# Designing a minibinder for a nickel uptake protein

How can a small helical protein cover exposed aromatic and aliphatic side chains while accommodating the charged groups beside them? That is the problem posed by a site, built largely of strands, on the nickel uptake substrate-specific transmembrane region from Planctomycetaceae.

Target sequence: MTHQRALTATALILIPLAWAGCSEHGPPLGSVSGTVTWNGEPVPFAYVVFQPVEPKGAYGAAYSDADGRYELLYSRDRRGALVGKHAVTVRTSSVDEIQVEDKKTGLMVTPPLPKGYRPKMEKQFERQVAAGDNAIDLEIKR

Starting binder: MSEEKLSEQEKADLEKFAIVADNPFEKGGKKGAPLKHIAKELERIIEEVEPKDDSPEMREIVEFMKQVLANYKRKQAQ

The two are predicted to dock like this:
């Protein structure tokens, strides 16, 4: 009884379990989306990771967009994260990493950021992912 | 050189970064994506990891990163 999704690459070599029979166990994913905020204001280009507590390995991840919204990606063609409990990490980018082109000058500029924004700050959460759609907002610093 | 091979977790992390970085191009260039920073980070990673680990798995990840990087450079040239 293992929900052994791509837990670790080391498990691949140990799968002489071809005799394991009728398991229909492809990894169950829930879609995950939400908004990253800092004191109520959206945080652009924050890196979000949903790491399953058990087993380690295949996490979902995303960058937030200009409106602070994110949608997790699990693999090249699957969105979301494994169903279950996750250790969630959100990391803010350095201000020089948050650059957009100014339409008038052609120069790269930093867009507006929340008041008190701190680069390279990391915040952790615990969240549950259910089958189906999950709306999970992540508030940094309150 | 063999002592510098990437762990399985490090390879998984690099592939995940490339997947996440590639997402804006699948949707036609998302608003707010810092295209120049992502391209710079991809270049740095490729230069660092390619000489350290030449396993087939790592070569596939590097080729994927190069493909994503090429997409970023093409987008920025527009």
């Amino acid at each position: 009884m293992t929900h052994q999704r791509a837990l670790t690459a080391t498990a691949l070599i140990l799968i002489p379990l071809a005799w394991a029979g009728c398991s229909e166990h492809g990894p169950p994913l829930g879609s995950v989306s939400g908004t990253v905020t800092w004191n109520g204001e959206p945080v652009p280009f924050a890196y979000v990771v949903f790491q399953p507590v058990e087993p380690k390995g295949a996490y979902g991840a995303a960058y937030s967009d200009a409106d602070g919204r994110y949608e997790l990606l699990y693999s090249r063609d699957r969105r979301g994260a494994l169903v279950g409990k996750h250790a969630v990490t959100v990391r803010t980018s350095s201000v020089d990493e948050i650059q957009v082109e100014d339409k008038k000058t052609g120069l790269m500029v930093t867009p507006p950021l929340p008041k008190g924004y701190r680069p390279k700050m990391e915040k952790q959460f615990e969240r549950q992912v259910a089958a189906g759609d999950n709306a999970i907002d992540l508030e940094i610093k309150r | 050189m063999s002592e510098e091979k990437l762990s399985e977790q490090e390879k998984a992390d690099l592939e995940k970064f490339a997947i996440v970085a590639d997402n804006p191009f699948e949707k036609g260039g998302k608003k707010g994506a810092p295209l120049k920073h992502i391209a710079k980070e991809l270049e740095r990673i490729i230069e660092e990891v390619e000489p350290k680990d030449d396993s087939p798995e790592m070569r596939e990840i590097v080729e994927f990163m190069k493909q994503v990087l090429a997409n970023y450079k093409r987008k920025q040239a527009q």

All structures and outcomes here express a prediction model's view of the interface, and none was measured in a laboratory. Each candidate makes changes to the reference, the best binder so far, and these carry forward only if it becomes the new reference. Residues belong to the binder unless assigned to the target.

## 1. I19V + G32F

I19 in helix 1 rests against target L73, S75 and R76, while loop residue G32 grazes target A66. What follows from I19V + G32F?

Prediction: This is a far poorer predicted binder. It cannot be placed reliably on the target, so contacts offer no explanation and neither change can be singled out.

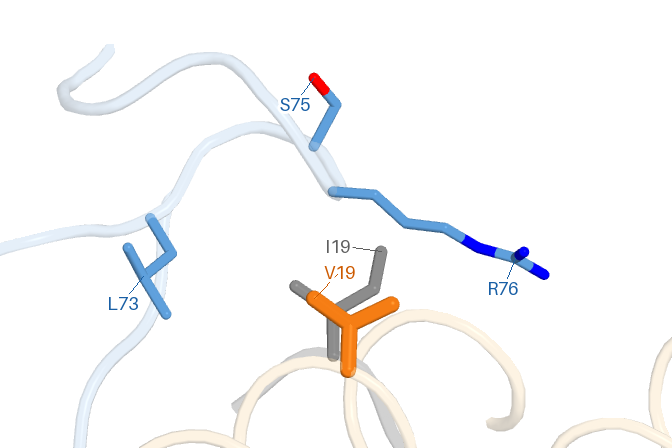
I19V overlaid on the reference pose, with the old side chain gray, the new one orange, and target L73, S75 and R76 blue. These views use one predicted model apiece and draw its polar contacts as dashes; some don't hold up in repeat predictions, and the text doesn't count them.

## 2. N23Q + A33F

N23 in helix 1 touches target L73, and loop residue A33 has no lasting target contact. How does N23Q + A33F fare?

Prediction: The pair is predicted to boost binding and becomes the reference. Q23 still meets target L73, while F33 lies against target F45 and Y63. Covering these aromatic rings plausibly helps, although Q23 may share the credit.

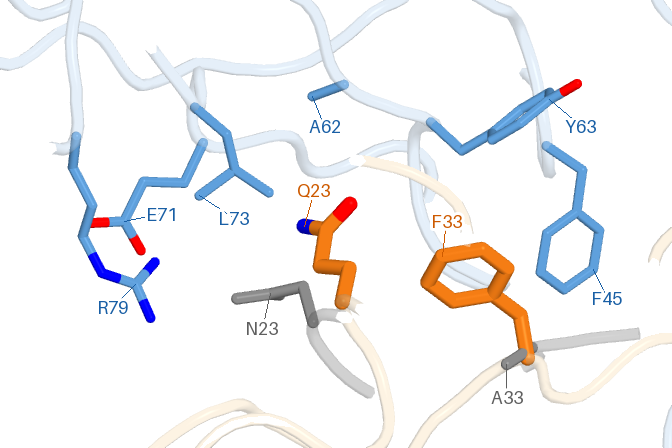
N23Q + A33F with target F45, A62, Y63 and L73.

## 3. I19V + F64H

I19 contacts target L73, S75 and R76, and F64 in helix 3 leans on that same arginine. What does I19V + F64H do?

Prediction: The candidate is a better predicted binder and the new reference. V19 keeps the same partners, and H64 adds a hydrogen bond to target R76 while still packing there. A polar ring may suit this charged neighbor. Valine is evidently acceptable here, which casts suspicion on G32F in candidate 1, though the backgrounds differ.

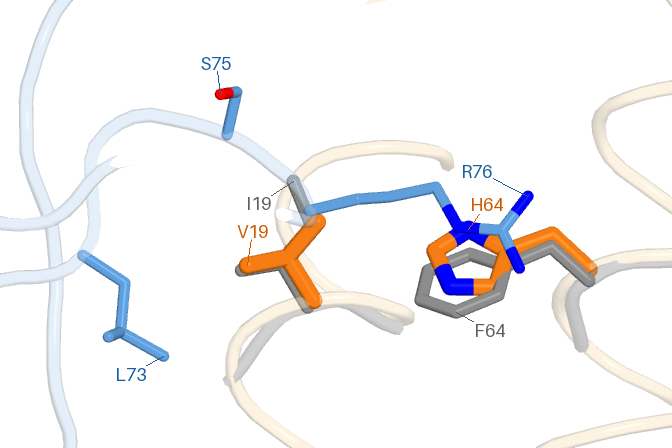
I19V + F64H beside target L73, S75 and R76, with the old binder overlaid on the new pose.

## 4. L14F + K30Y

L14 in helix 1 makes no regular target contact, and loop residue K30 lies against target D65. What is the effect of L14F + K30Y?

Prediction: The changes are predicted to diminish binding sharply. Y30 meets target A66, V100 and V109, while F14 makes no lasting contact. The binder shifts, bringing F25 onto target F45 and Y63 but separating P34 from target I98 and I38 from target F45. The new contacts apparently fail to compensate.

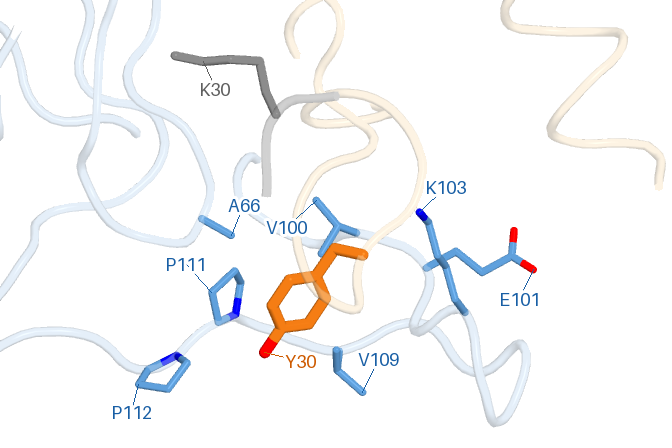
K30Y near target A66, V100 and V109, with the old binder overlaid on the new pose.

## 5. G32F + H37R

G32 brushes target A66 and V100, and H37 in helix 2 touches target E97. How does G32F + H37R compare?

Prediction: It is a much poorer predicted binder. F32 reaches target F45, A66 and V100, and R37 forms a salt bridge with target E97. However, the binder moves, with F33 leaving target Y63 and P34 leaving target I98. Both candidates containing G32F fare badly, suggesting that the loop needs glycine's small size or flexibility.

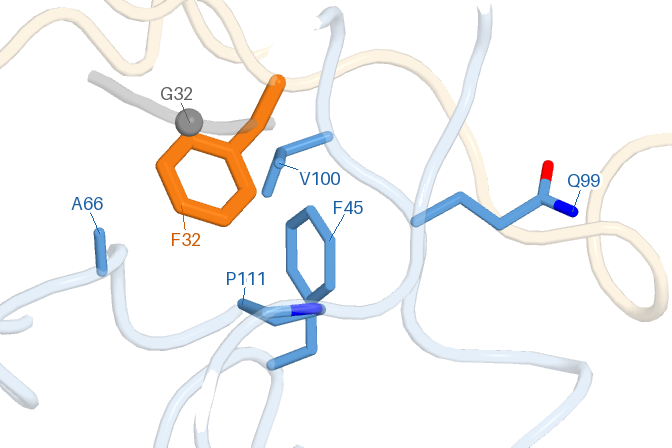
G32F with target F45, A66 and V100.

## 6. P34M + I38K

Loop residue P34 sits against target F45, E97 and I98, and I38 in helix 2 also meets target F45. What happens with P34M + I38K?

Prediction: The pair is predicted to be very harmful, and no dependable binding arrangement emerges. Losing proline's rigidity or bringing a charge to a nonpolar patch could be responsible.

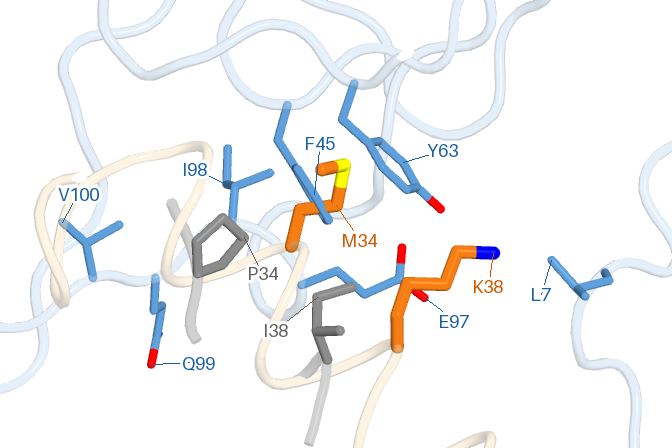
P34M + I38K overlaid on the reference pose near target F45, E97 and I98.

## 7. S2G + F17L

S2, near the chain's start, has no steady target partner, and F17 in helix 1 only skims target Y63. What comes of S2G + F17L?

Prediction: Binding is predicted to diminish greatly. Neither new residue engages the target, and the shifted binder loses I38's contact with target F45. F17 may support the binder's own shape, since its slight target contact hardly explains the loss.

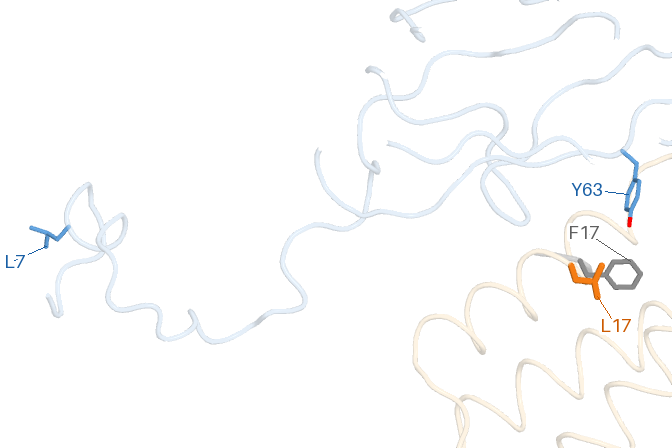
F17L with target L7 and Y63.

## 8. A12L + F17L

A12 in helix 1 lacks a consistent target contact, while F17 grazes target Y63. Where does A12L + F17L lead?

Prediction: The result is a far poorer predicted binder, with no reliable placement. F17L is the change shared with candidate 7, although A12L could contribute.

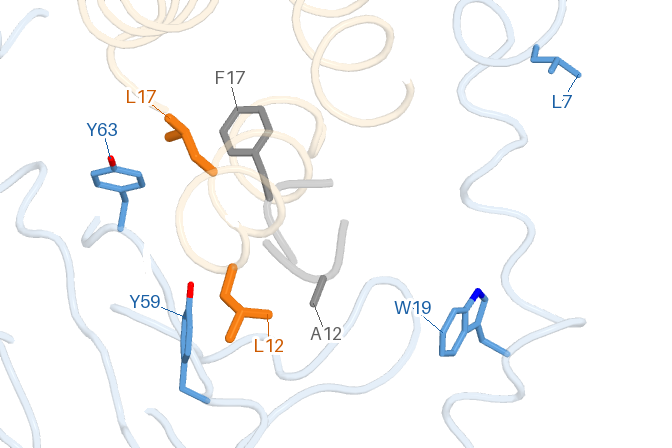
A12L + F17L with target L7, W19, Y59 and Y63.

## 9. E26Y + P34F

In the loop, E26 forms a salt bridge with target R79, and P34 contacts target F45, E97 and I98. How does binding respond to E26Y + P34F?

Prediction: These changes are predicted to be harmful. Y26 trades the salt bridge for packing against target L73. In a shifted pose, F34 retains target F45 and I98 and makes a backbone hydrogen bond with target Q99. The lost charge pair or a looser loop may outweigh the gains.

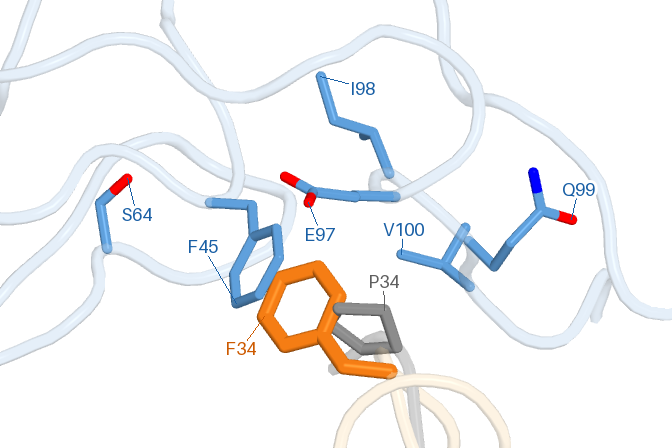
P34F with target F45, E97, I98 and Q99.

## 10. D13E + F17R

D13 in helix 1 hydrogen-bonds to target Y59, and F17 lightly touches target Y63. What does D13E + F17R bring?

Prediction: This candidate is a much poorer predicted binder. E13 preserves the hydrogen bond, R17 finds no steady target partner, and the binder shifts. Losing the phenylalanine is again a plausible cause.

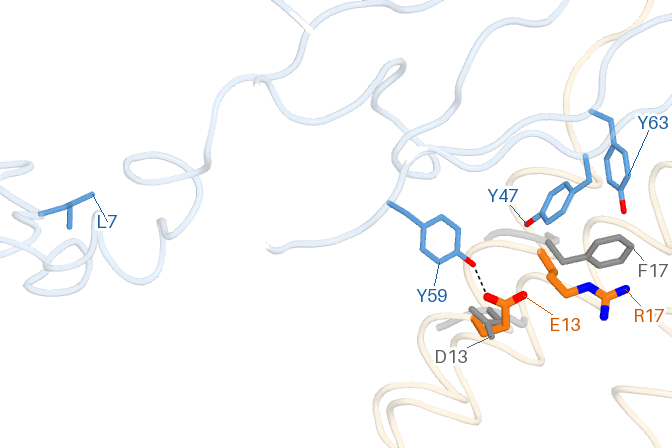
D13E + F17R with target Y47, Y59 and Y63.

## 11. F17L + R44N

F17 brushes target Y63, while R44 in helix 2 has no persistent target contact. How does F17L + R44N turn out?

Prediction: The pair is predicted to diminish binding severely. Neither new residue holds the target, so contacts explain little. Every replacement of F17 accompanies a large loss, suggesting a structural role, though none is tested alone.

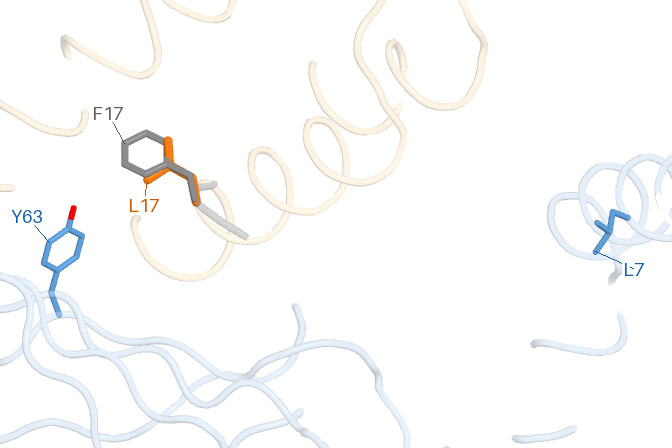
F17L beside target L7 and Y63.

## 12. V19A + E41M

V19 touches target L73, S75 and R76, and E41 in helix 2 sits near the like-charged target E97. What results from V19A + E41M?

Prediction: The combination is predicted to be harmless but no real gain, so the reference stays. A19 keeps only target R76, M41 grazes target Y63, and Q23 loses a hydrogen bond to that tyrosine's backbone. Relief of charge repulsion may offset the lost contacts.

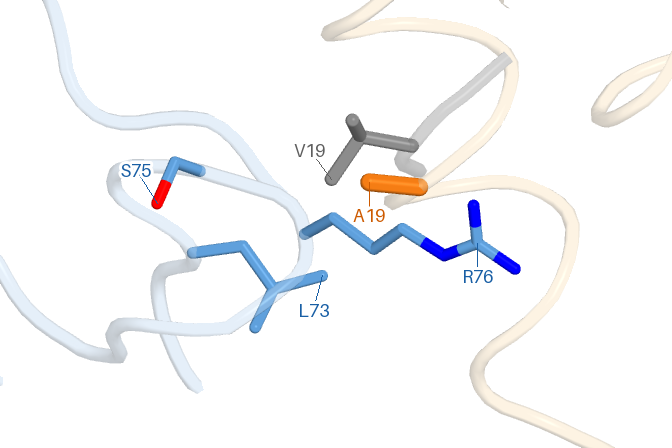
V19A with target L73, S75 and R76.

## 13. E15R + F33S

E15 in helix 1 skims target R76, and F33 covers target F45 and Y63. What is expected of E15R + F33S?

Prediction: It is a poorer predicted binder. R15 has no lasting target contact, and S33 only brushes target Q99 and V100. The binder shifts, and H64 loses its hydrogen bond to target R76. Lost aromatic packing is a likely cause, consistent with candidate 2, though R15 might also repel that arginine.

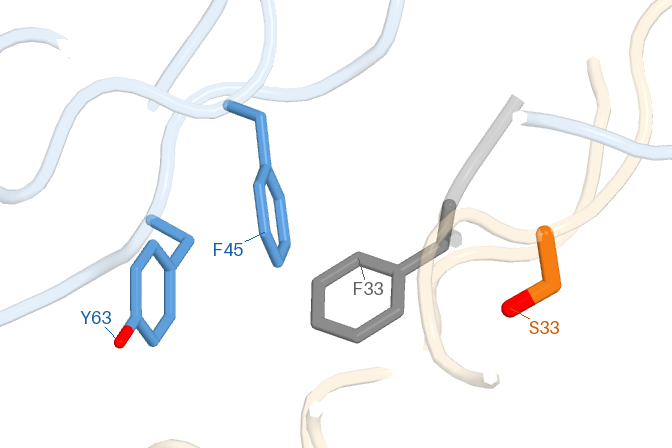
F33S with target F45 and Y63.

## 14. E3D + L14Q

Neither E3, near the chain's start, nor L14 contacts the target consistently. What effect does E3D + L14Q have?

Prediction: The changes are predicted to be highly harmful, leaving the binder's placement uncertain. Contacts do not explain this, but together with candidate 4 it suggests that L14 helps hold the fold together.

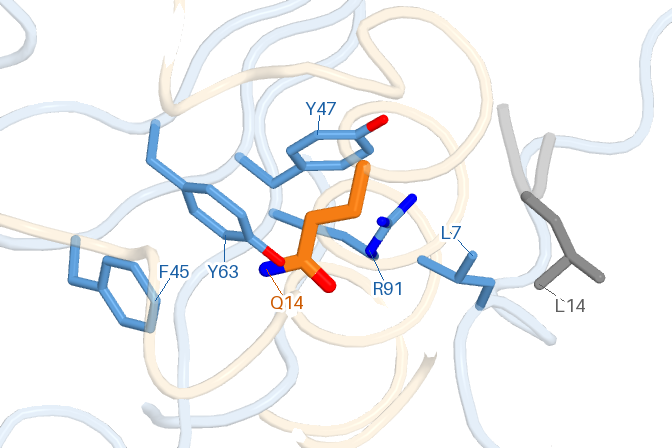
L14Q overlaid on the reference pose, with target F45, Y47 and Y63.

## 15. K16M + Q23W

K16 in helix 1 lies against target Y59 and A61 and hydrogen-bonds to the backbone of target Y59 and Y74. Q23 touches target A62 and L73 and bonds to the backbone of target Y63. How does K16M + Q23W perform?

Prediction: Binding is predicted to diminish. M16 contacts target Y59, A61 and Y74, and W23 contacts target E71, L73 and R79, but the hydrogen bonds disappear. Packing alone seems a poor substitute for satisfying exposed backbone groups.

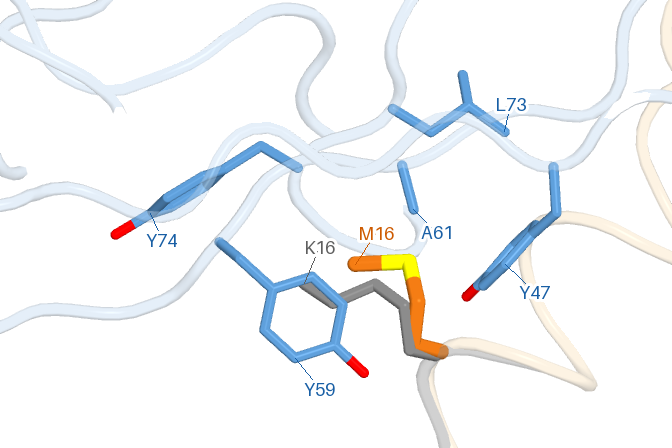
K16M with target Y59, A61 and Y74.

## 16. E3V + E15M

E3 has no regular target partner, and E15 just reaches target R76. What follows from E3V + E15M?

Prediction: This is a far poorer predicted binder. V3 remains unengaged, while M15 presses against target R76 and E60 gains a salt bridge to it. The binder shifts, costing H64 its hydrogen bond there, K16 its contact with target A61, and V19 its contact with target S75. New interactions around the arginine may displace a better arrangement.

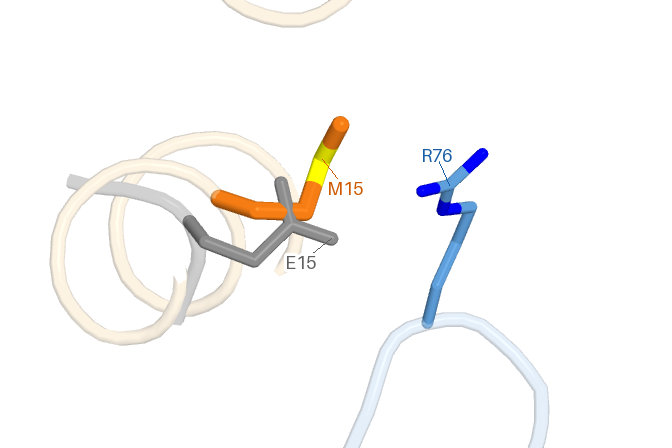
E15M beside target R76.

## What this target wants

The best design is candidate 3, carrying I19V + N23Q + A33F + F64H. It is a far better predicted binder than the start, with a confidently modelled interface.

Final binder: MSEEKLSEQEKADLEKFAVVADQPFEKGGKKGFPLKHIAKELERIIEEVEPKDDSPEMREIVEHMKQVLANYKRKQAQ

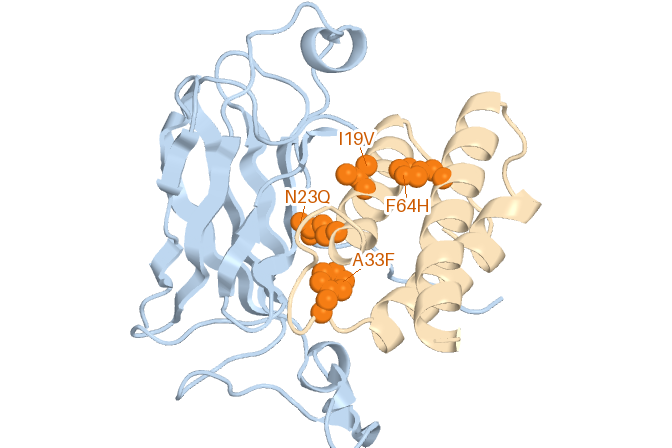
The final complex, with the target pale blue, the binder pale orange, and side chains that differ from the start as orange spheres.

Because changes come in pairs, individual preferences are inferences. The predictions favor aromatic F33, rigid P34 and nonpolar I38 around target F45, with F33 and V20 covering target Y63. They favor hydrogen-bonding side chains elsewhere: D13 for target Y59, K16 and Q23 for the target backbone, and H64 for target R76. A modest nonpolar residue at position 19 fits beside target L73, and acidic E26 complements target R79.

The predictions also favor keeping L14, F17 and G32, despite their minimal target contact. They weigh against polar replacements on the aromatic patch, trading hydrogen bonds for bulk, and adding contacts that pull the binder out of its established position.